The target is the bacterial enamine deaminase RidA, of the YjgF/YER057c/UK114 family.

Target sequence: MIKRIVIPPYDQYDLSTFVITNDLVHIGHFGGYGTKEGTLLTTIEEQMEQTLKYLEESLKEIDMSLQNIVKLTVILKNIEDFHGMHSIWEKNFDKDQYPVRTVITSDFVSDKCLVQVEGTACYK

Starting nanobody, numbered sequentially along the chain: QLQLVESGGGLVQAGGSMRLSCAASGTSDFDLMGWHRQAPGKQRELVAKIFVGIAGYDDSVKGRFTISRDNTKNTVYLQMNSLKVEDTAVYYCAAGWGEPPGFSYWGQGTQVTVSS

The predicted pose of the binder on its target:
């Protein structure tokens, strides 16, 4: 069974927010270098926190939370931001419930973006 | 407080030209800006967008409309040439960060009326 979930504004592009295959949820990339109120976020800590908030809000649309995440790939523009990113990671995941994590570096389409995540979640 | 403020609309004869402007308030520095339009009884449709310097257009306006952006400001322009009666609509300025993808913020709209 394949179910495609499109949460606005993803409906403006040829992309799904999530794709569900049986019990697995494939998470498209998430990032967040601006707030809903229009403020640019310029630090890794702010962007990682906003990124996880957008992901959490989107997961709620399919009756999930961050606790359902089994794997995240964290993509950083700058490797020097690892510890700042990790400080937010520790705040957002419960002890004994940490997802599998891989951290890589890459450029992004926007030079404002410091971090994106993608991964997989699972229904309980 | 984000605000998108359109200006430049009004009445114009077919074949004429008009320039719309839109400014985003505050400290916002959006990567995506653009214009949509909605004619009476129709759905809102994309007219033109500019994302990190790359312009895109709906086929119905290609060659007649030009979108541009002031690189030092959150201001976007729509130059509309060779206007047709079918271009009559409320034109909305729109903006987005690009994460999440797409437009998330909308202006109040400005009326463009093209008379025959």
């Amino acid at each position: 069974m394949i179910k495609r979930i499109v949460i606005p504004p993803y409906d403006q592009y040829d992309l799904s927010t999530f794709v569900i295959t049986n019990d697995l949820v494939h998470i498209g990339h998430f990032g967040g270098y601006g707030t809903k109120e229009g403020t640019l976020l310029t630090t890794i800590e702010e962007q990682m926190e906003q990124t996880l908030k957008y992901l959490e809000e989107s997961l709620k649309e399919i009756d999930m939370s961050l606790q359902n995440i089994v794997k995240l790939t964290v993509i950083l523009k700058n490797i020097e931001d690892f510890h700042g990113m990790h400080s937010i990671w520790e705040k957002n995941f419960d002890k004994d419930q940490y997802p599998v994590r891989t951290v890589i570096t890459s450029d992004f389409v926007s030079d404002k973006c410091l971090v994106q995540v993608e991964g997989t979640a699972c229904y309980k | 407080q984000l605000q998108l403020v359109e200006s430049g609309g009004g009445l114009v004869q077919a074949g004429g030209s008009m320039r719309l402007s839109c400014a985003a308030s505050g400290t916002s520095d959006f990567d995506l800006m653009g214009w949509h339009r909605q004619a009476p009884g129709k759905q809102r449709e994309l007219v033109a967008k500019i994302f990190v310097g790359i312009a895109g257009y709906d086929d119905s306006v290609k060659g007649r409309f030009t979108i541009s952006r002031d690189n030092t400001k959150n201001t976007v322009y729509l130059q509309m040439n060779s206007l047709k009666v079918e271009d009559t609509a409320v034109y909305y300025c729109a903006a987005g960060w690009g994460e999440p993808p797409g437009f998330s913020y909308w202006g109040q709209g400005t009326q463009v009326t093209v008379s025959s």

All the structures and binding effects described here are computed predictions, not measurements.

## Design 1: W97V/F103N

Does W97V/F103N make the binder less sticky toward the target? Yes, it is predicted to be less sticky, so the starting sequence stays.

In the binder's CDR3 loop, W97 lies against target Y33, G34, G38, T39 and L40 and hydrogen-bonds to Y33 and the T35 backbone. The much smaller valine reaches only Y33 and G38. Binder N103 still hydrogen-bonds to target Q12, but without phenylalanine's packing. Lost surface contact at either site could explain the drop.

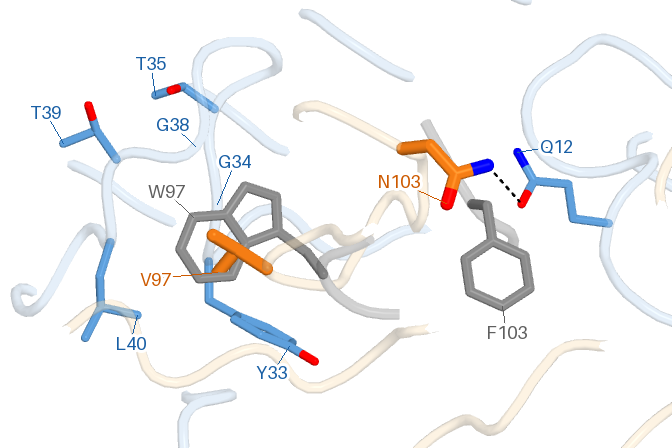
W97V/F103N, with old side chains in gray, new ones in orange and target residues, including Q12, Y33 and G38, in blue. In every panel, a dashed line is a polar contact in that particular model; the description keeps to bonds found in a majority of the models.

## Design 2: D31Y/G98V

What's the binding verdict on D31Y/G98V? Very unfavorable: predicted binding is far weaker.

Binder D31, in CDR1, hydrogen-bonds to target Y33 and S110 and forms a salt bridge with K112, while binder G98 only grazes Y33. The variant cannot be placed reliably, so its contacts are unknown. Tyrosine removes a well-matched charge, and valine may restrict a bend that glycine allows.

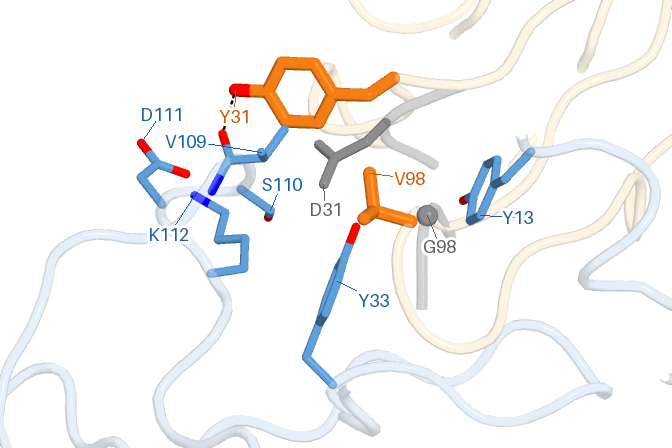
D31Y/G98V near target Y13, Y33, S110 and K112.

## Design 3: S28N/W97M

Could S28N/W97M boost affinity for the target? No, it is expected to reduce binding.

In CDR1, N28 keeps serine's hydrogen bond to the target G38 backbone. Binder M97 covers only target G34 and G38, and binder P100 loses its hold on target P9 and Y54. A flexible methionine seems a poor substitute for a broad ring, though that swap is not tested alone.

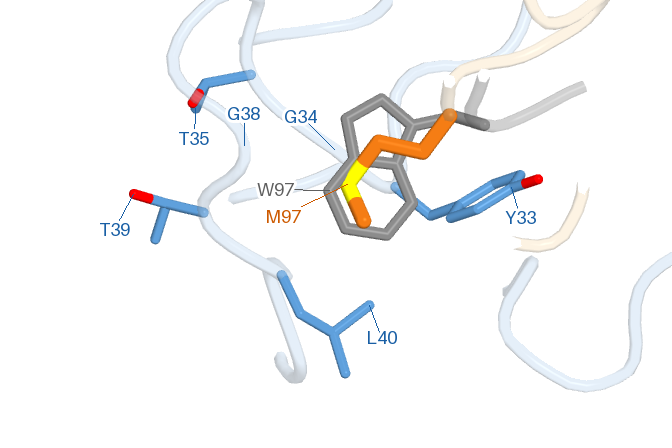
W97M beside target Y33, G34, G38 and L40.

## Design 4: W97Y/P100T

Is binding worse or better with W97Y/P100T? Better, by prediction, and this becomes the best design so far.

Binder Y97 loses tryptophan's hydrogen bonds but covers the same target residues and adds K112. Binder P100 rests on target P9 and Y54, whereas threonine meets Y10 and Y54 and hydrogen-bonds to the G31 backbone. The whole binder also shifts: its H36 and K49 gain hydrogen bonds to target Q12, and its D31 loses the salt bridge. Either swap, or the new seating, may supply the gain.

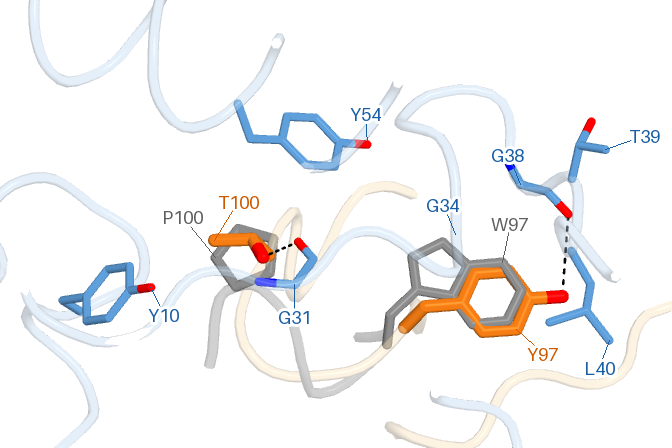
W97Y/P100T among target Y10, G31, G38, L40 and Y54.

## Design 5: V52R/S104D

Does V52R/S104D loosen the binder's grip? Yes, the computed grip is far weaker.

Binder V52, in CDR2, sits against target S110, and binder S104, in CDR3, against target K36. Arginine may be too bulky for valine's place, while aspartate might have been expected to suit the lysine. With no trustworthy structure for the variant, the cause stays open.

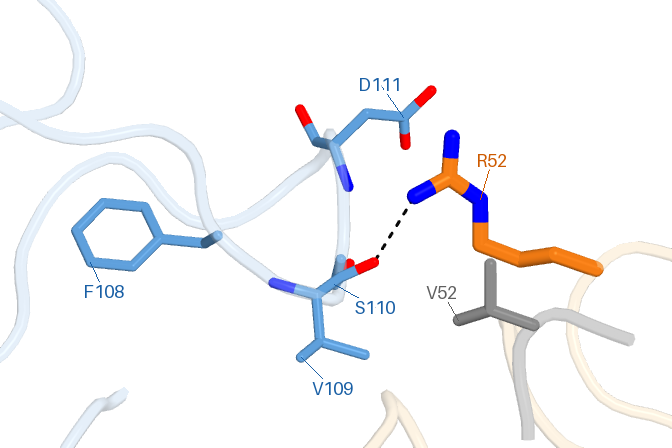
V52R beside target F108, V109, S110 and D111.

## Design 6: E99H/S104E

What's the verdict on E99H/S104E? Unfavorable: modelled binding is weaker.

In CDR3, histidine at 99 keeps the contact with target Y13 but gives up glutamate's hydrogen bond to target H29. Binder E104 touches target K36 without forming a salt bridge. Binder F30 and P101 also lose contacts, and new hydrogen bonds from binder Y105 to the target backbone apparently do not compensate.

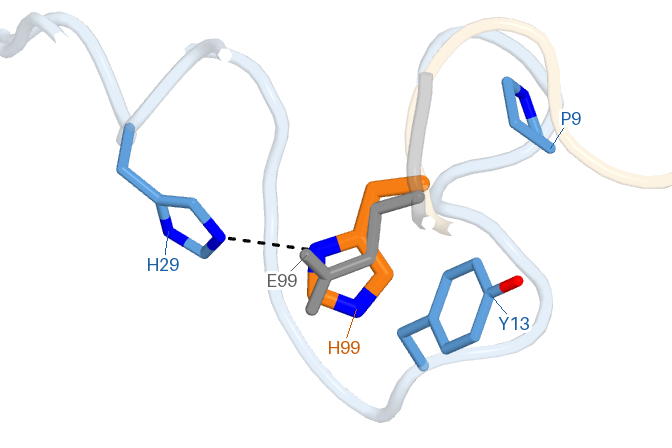
E99H near target P9, Y13 and H29.

## Design 7: D31V/T100L

Could D31V/T100L strengthen binding? No, it is predicted to weaken it greatly.

Both swaps replace a polar side chain with a hydrocarbon. Valine cannot make binder D31's hydrogen bonds to target Y33 and S110, and leucine lacks the hydroxyl of binder T100, which bonds to the target G31 backbone. No dependable binding arrangement emerges, so these explanations rest on chemistry alone.

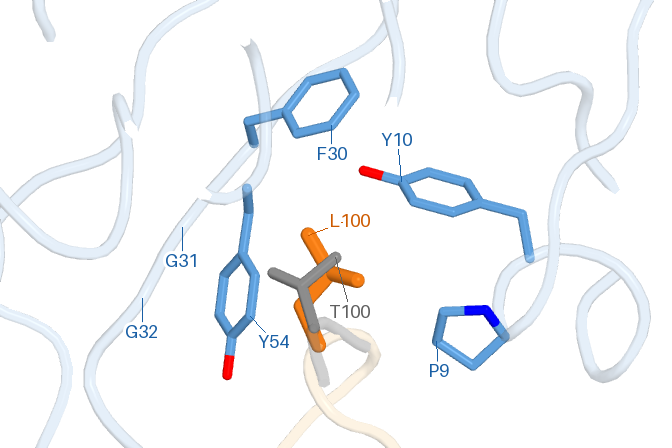
T100L near target P9, Y10, G31 and Y54.

## Design 8: S104R/Y105H

Is binding worse or better with S104R/Y105H? Neither; the prediction is about the same, and the swaps are not kept.

Binder Y105, at the end of CDR3, only brushes target E37, while histidine lies against E37 and G38 and hydrogen-bonds to the K36 backbone. Binder R104 still touches target K36 but brings a positive charge close to it. The added contacts and the repulsion may cancel.

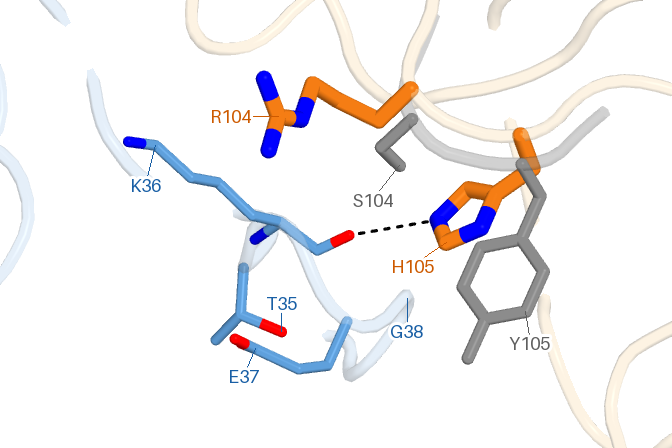
S104R/Y105H along target T35, K36, E37 and G38.

## Design 9: F30P/T100M

With F30P/T100M, does the binder become less sticky? No, it is predicted to be stickier, and both swaps carry forward.

Binder M100 gives up threonine's hydrogen bond to target G31 but touches P9 as well as Y10 and Y54. A long, pliable, nonpolar side chain plausibly suits these rings. In CDR1, P30 loses phenylalanine's contact with target G38, yet neighboring D29 gains a backbone hydrogen bond to target K112. Proline may help by shaping the loop, but the two contributions cannot be separated.

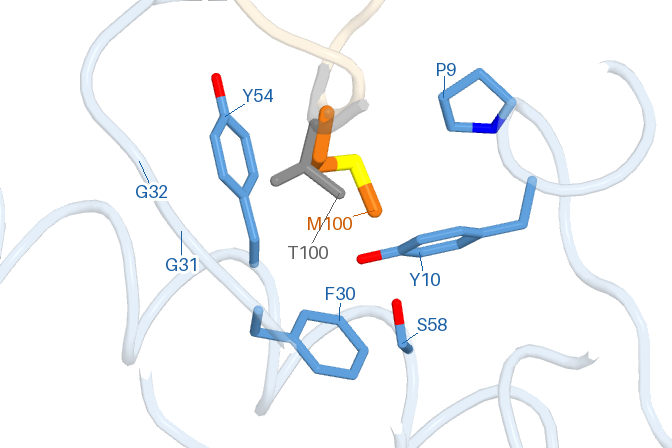
T100M among target P9, Y10, F30 and Y54.

## Design 10: F51D/F103D

How does binding fare with F51D/F103D? Poorly: it is computed to be far weaker.

Binder F51, in CDR2, lightly touches target Y33, V109 and S110, and binder F103 leans on target Q12. The aspartates find other partners as the binder shifts, with D51 hydrogen-bonding to target Y13 and D103 to target Y54. Meanwhile, binder V52, M100 and P101 lose packing contacts. The new bonds probably cannot repay both that loss and the cost of pulling charged groups out of water.

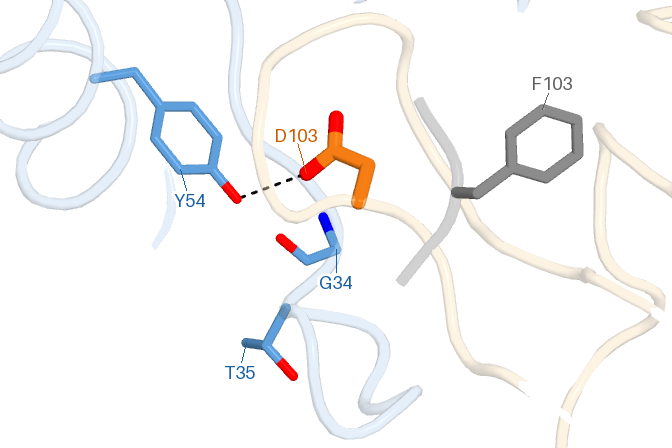
F103D near target G34, T35 and Y54, with the old binder laid onto the new pose.

## Design 11: M100F/S104K

Could M100F/S104K raise affinity? No, predicted affinity falls sharply.

Binder F100 meets target P9, Y10 and Y54, just as methionine does. The clearer change is at binder 104, where serine now hydrogen-bonds to the backbone of target T35 and K36. Lysine merely rests against K36 and G38. Losing those bonds is a plausible cause, although a tight fit for phenylalanine cannot be excluded.

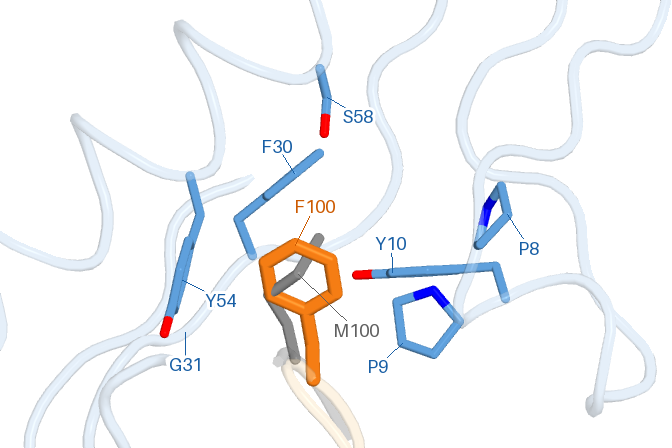
M100F among target P9, Y10, F30 and Y54.

## Design 12: I54F/P101A

Is binding worse or better with I54F/P101A? Better, as modelled, making this the best design so far.

In CDR2, I54 has no lasting target contact, and phenylalanine only skims target V109. In CDR3, A101 keeps proline's contacts with target G34 and T35 but drops K36 and Y54. The gains appear next door: binder E99 reaches target P9 and hydrogen-bonds to Y13, and binder M100 adds target F30, although binder L46 and K49 lose contacts. Removing proline may let the loop settle more snugly, but neither swap is tested alone.

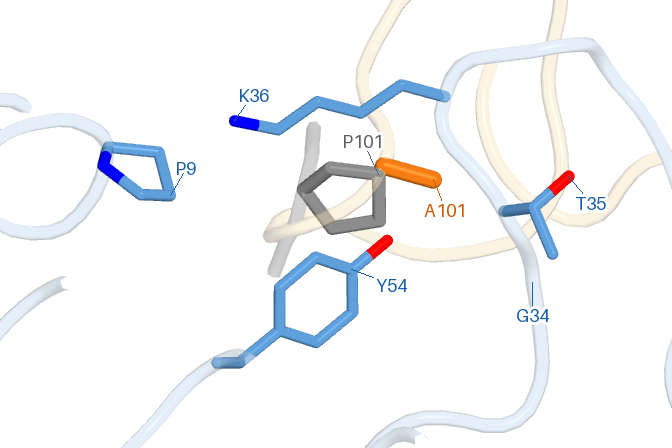
P101A beside target G34, T35, K36 and Y54.

## Design 13: Y97F/Y105N

Does Y97F/Y105N make the binder less sticky? Yes, the prediction is for weaker binding.

Binder F97 retains tyrosine's contacts with target Y33, G38, L40 and K112. Binder Y105 now lies against target G38 and hydrogen-bonds to its backbone, which the shorter asparagine hardly reaches. Binder S104 also loses its bonds to the backbone of target K36 and G38. The contacts thus point more toward position 105 than 97.

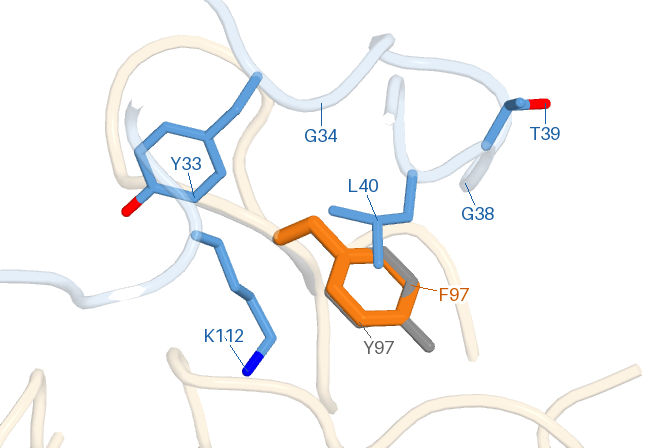
Y97F against target Y33, G38, L40 and K112.

## Design 14: D31N/Y97P

What's the binding verdict on D31N/Y97P? Strongly unfavorable, with much weaker binding expected.

Binder N31 hydrogen-bonds to target Y33, S110 and K112 but lacks aspartate's charge and packing. Binder P97 touches target G34, G38 and L40 and bonds to Y33 through its backbone, yet offers no aromatic face to Y33 and K112. Both positions stop packing against that pair, which hydrogen bonds alone seem unable to make up for.

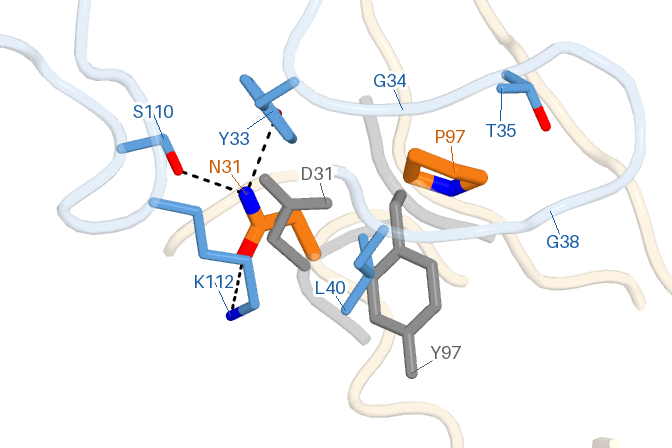
D31N/Y97P around target Y33, L40, S110 and K112.

## Design 15: K49N/Y97F

Could K49N/Y97F boost binding? No, predicted binding stays about level, and the best design so far is unchanged.

In CDR2, N49 replaces lysine's packing against target Q12 with a hydrogen bond. Binder F97 keeps tyrosine's partners and adds target G34 and T39, while binder E99 loses target P9 and Y13. This suggests that the ring at 97 matters more than its hydroxyl, and it strengthens the suspicion against Y105N in design 13.

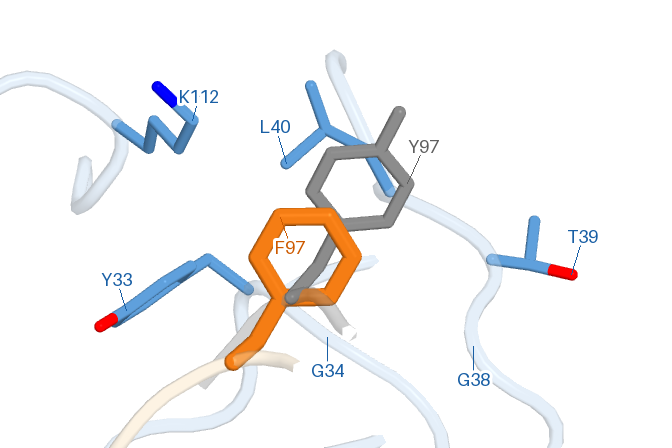
Y97F with target Y33, G34, G38, T39, L40 and K112.

## Design 16: Y97E/S104L

Is binding worse or better with Y97E/S104L? Far worse, according to the prediction.

Binder E97 forms a salt bridge with target K112 but gives up all of the ring's packing. Binder L104 touches target K36 without serine's hydrogen bonds to the K36 and G38 backbone. Binder D31 gains a salt bridge too, so charge pairing appears to be worth less here than the close fit it replaces.

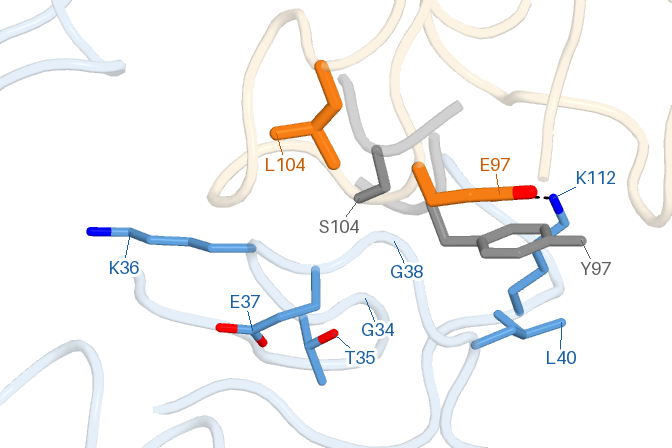
Y97E/S104L near target K36, G38, L40 and K112.

## Design 17: F51W/S104H

Does F51W/S104H loosen the binder's hold? No, the computed hold is about equal, and neither swap is kept.

Where binder F51 makes only glancing contact, tryptophan meets target V109 and hydrogen-bonds to Y33. Binder H104 bonds to the backbone of target K36 and E37 and rests against E37 and G38. Histidine may be tolerated because it takes over serine's backbone bonding, but the extra contacts bring no evident gain.

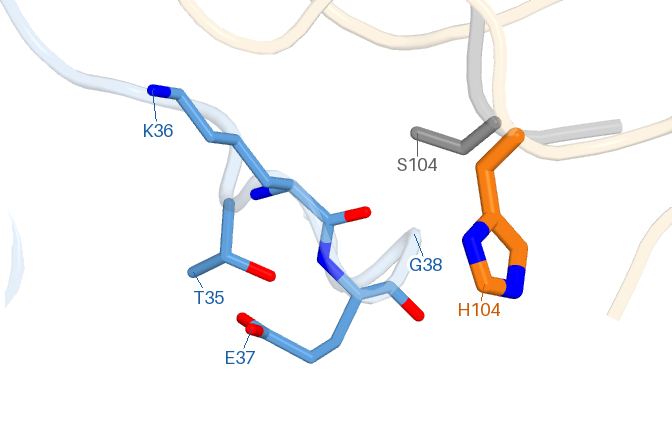
S104H along target T35, K36, E37 and G38.

## Design 18: F51W/E99L

What's the verdict on F51W/E99L? Indifferent: predicted binding hardly changes, so the best design so far stands.

Binder W51 again engages target Y33 and V109. Binder L99 loses glutamate's packing against target P9 and Y13 but hydrogen-bonds to Y13 through its backbone. A negative charge at 99 therefore seems dispensable, at least alongside this tryptophan.

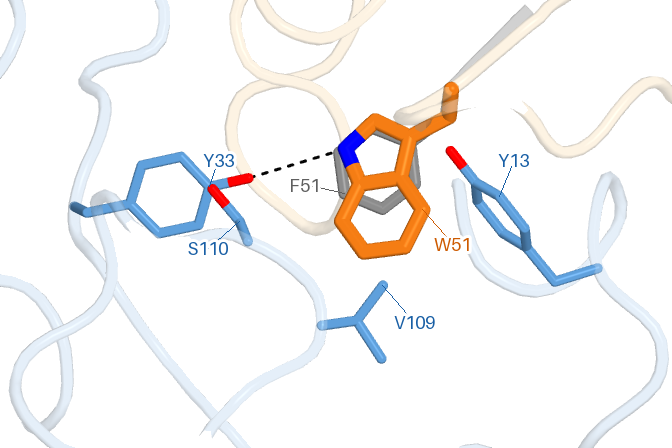
F51W near target Y13, Y33, V109 and S110.

## Design 19: E99D/M100F

Could E99D/M100F improve affinity? No, it is expected to stay about level, and the swaps are not adopted.

The shorter binder D99 scarcely reaches target P9 and Y13, while binder F100 keeps methionine's contacts with target P9, Y10, F30 and Y54. Phenylalanine appears to fit, which points toward S104K as the trouble in design 11, although the surrounding loop differs between the two.

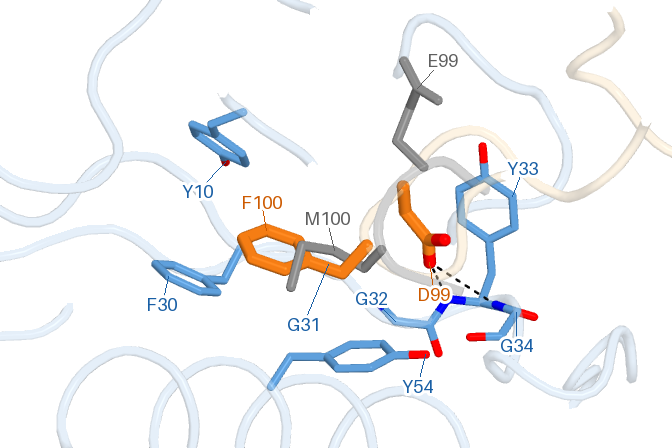
E99D/M100F near target Y10, F30, Y33 and Y54.

## What the predictions favor

The best design overall is design 12, which carries F30P/I54F/W97Y/P100M/P101A relative to the start. It is predicted to bind far better than the starting nanobody, and its interface is modelled with confidence.

Final sequence: QLQLVESGGGLVQAGGSMRLSCAASGTSDPDLMGWHRQAPGKQRELVAKIFVGFAGYDDSVKGRFTISRDNTKNTVYLQMNSLKVEDTAVYYCAAGYGEMAGFSYWGQGTQVTVSS

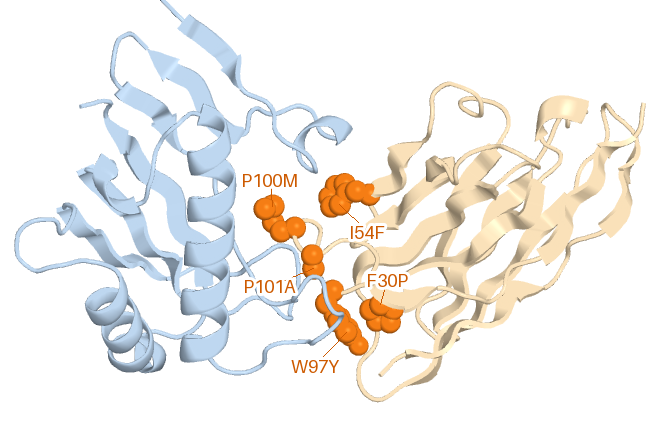
The final complex, with the target in pale blue, the binder in pale orange and side chains that differ from the start as orange spheres.

Because the swaps come in pairs, the preferences of single positions are inferences. The predictions favor an aromatic ring at binder 97, spread over target Y33, G38, L40 and K112, with aspartate at binder 31 bonding to target Y33 and S110. At binder 100 they favor a sizeable nonpolar side chain against target P9, Y10, F30 and Y54: methionine, or phenylalanine in some settings, with a small alanine beside it at 101.

Binder 104 and 105 do best with side chains that hydrogen-bond to the target backbone from K36 to G38, as serine and tyrosine do, and histidine is tolerated at either. Binder 49 and 99 allow some variation, and 51 accepts tryptophan.

The predictions argue against removing the aromatic ring at binder 97, replacing D31 or shortening Y105 to asparagine. They also disfavor trading the binder's nonpolar F51, V52 or F103 for the charged or polar residues tried. Against this target, a new hydrogen bond or salt bridge is seldom predicted to make up for lost aromatic packing.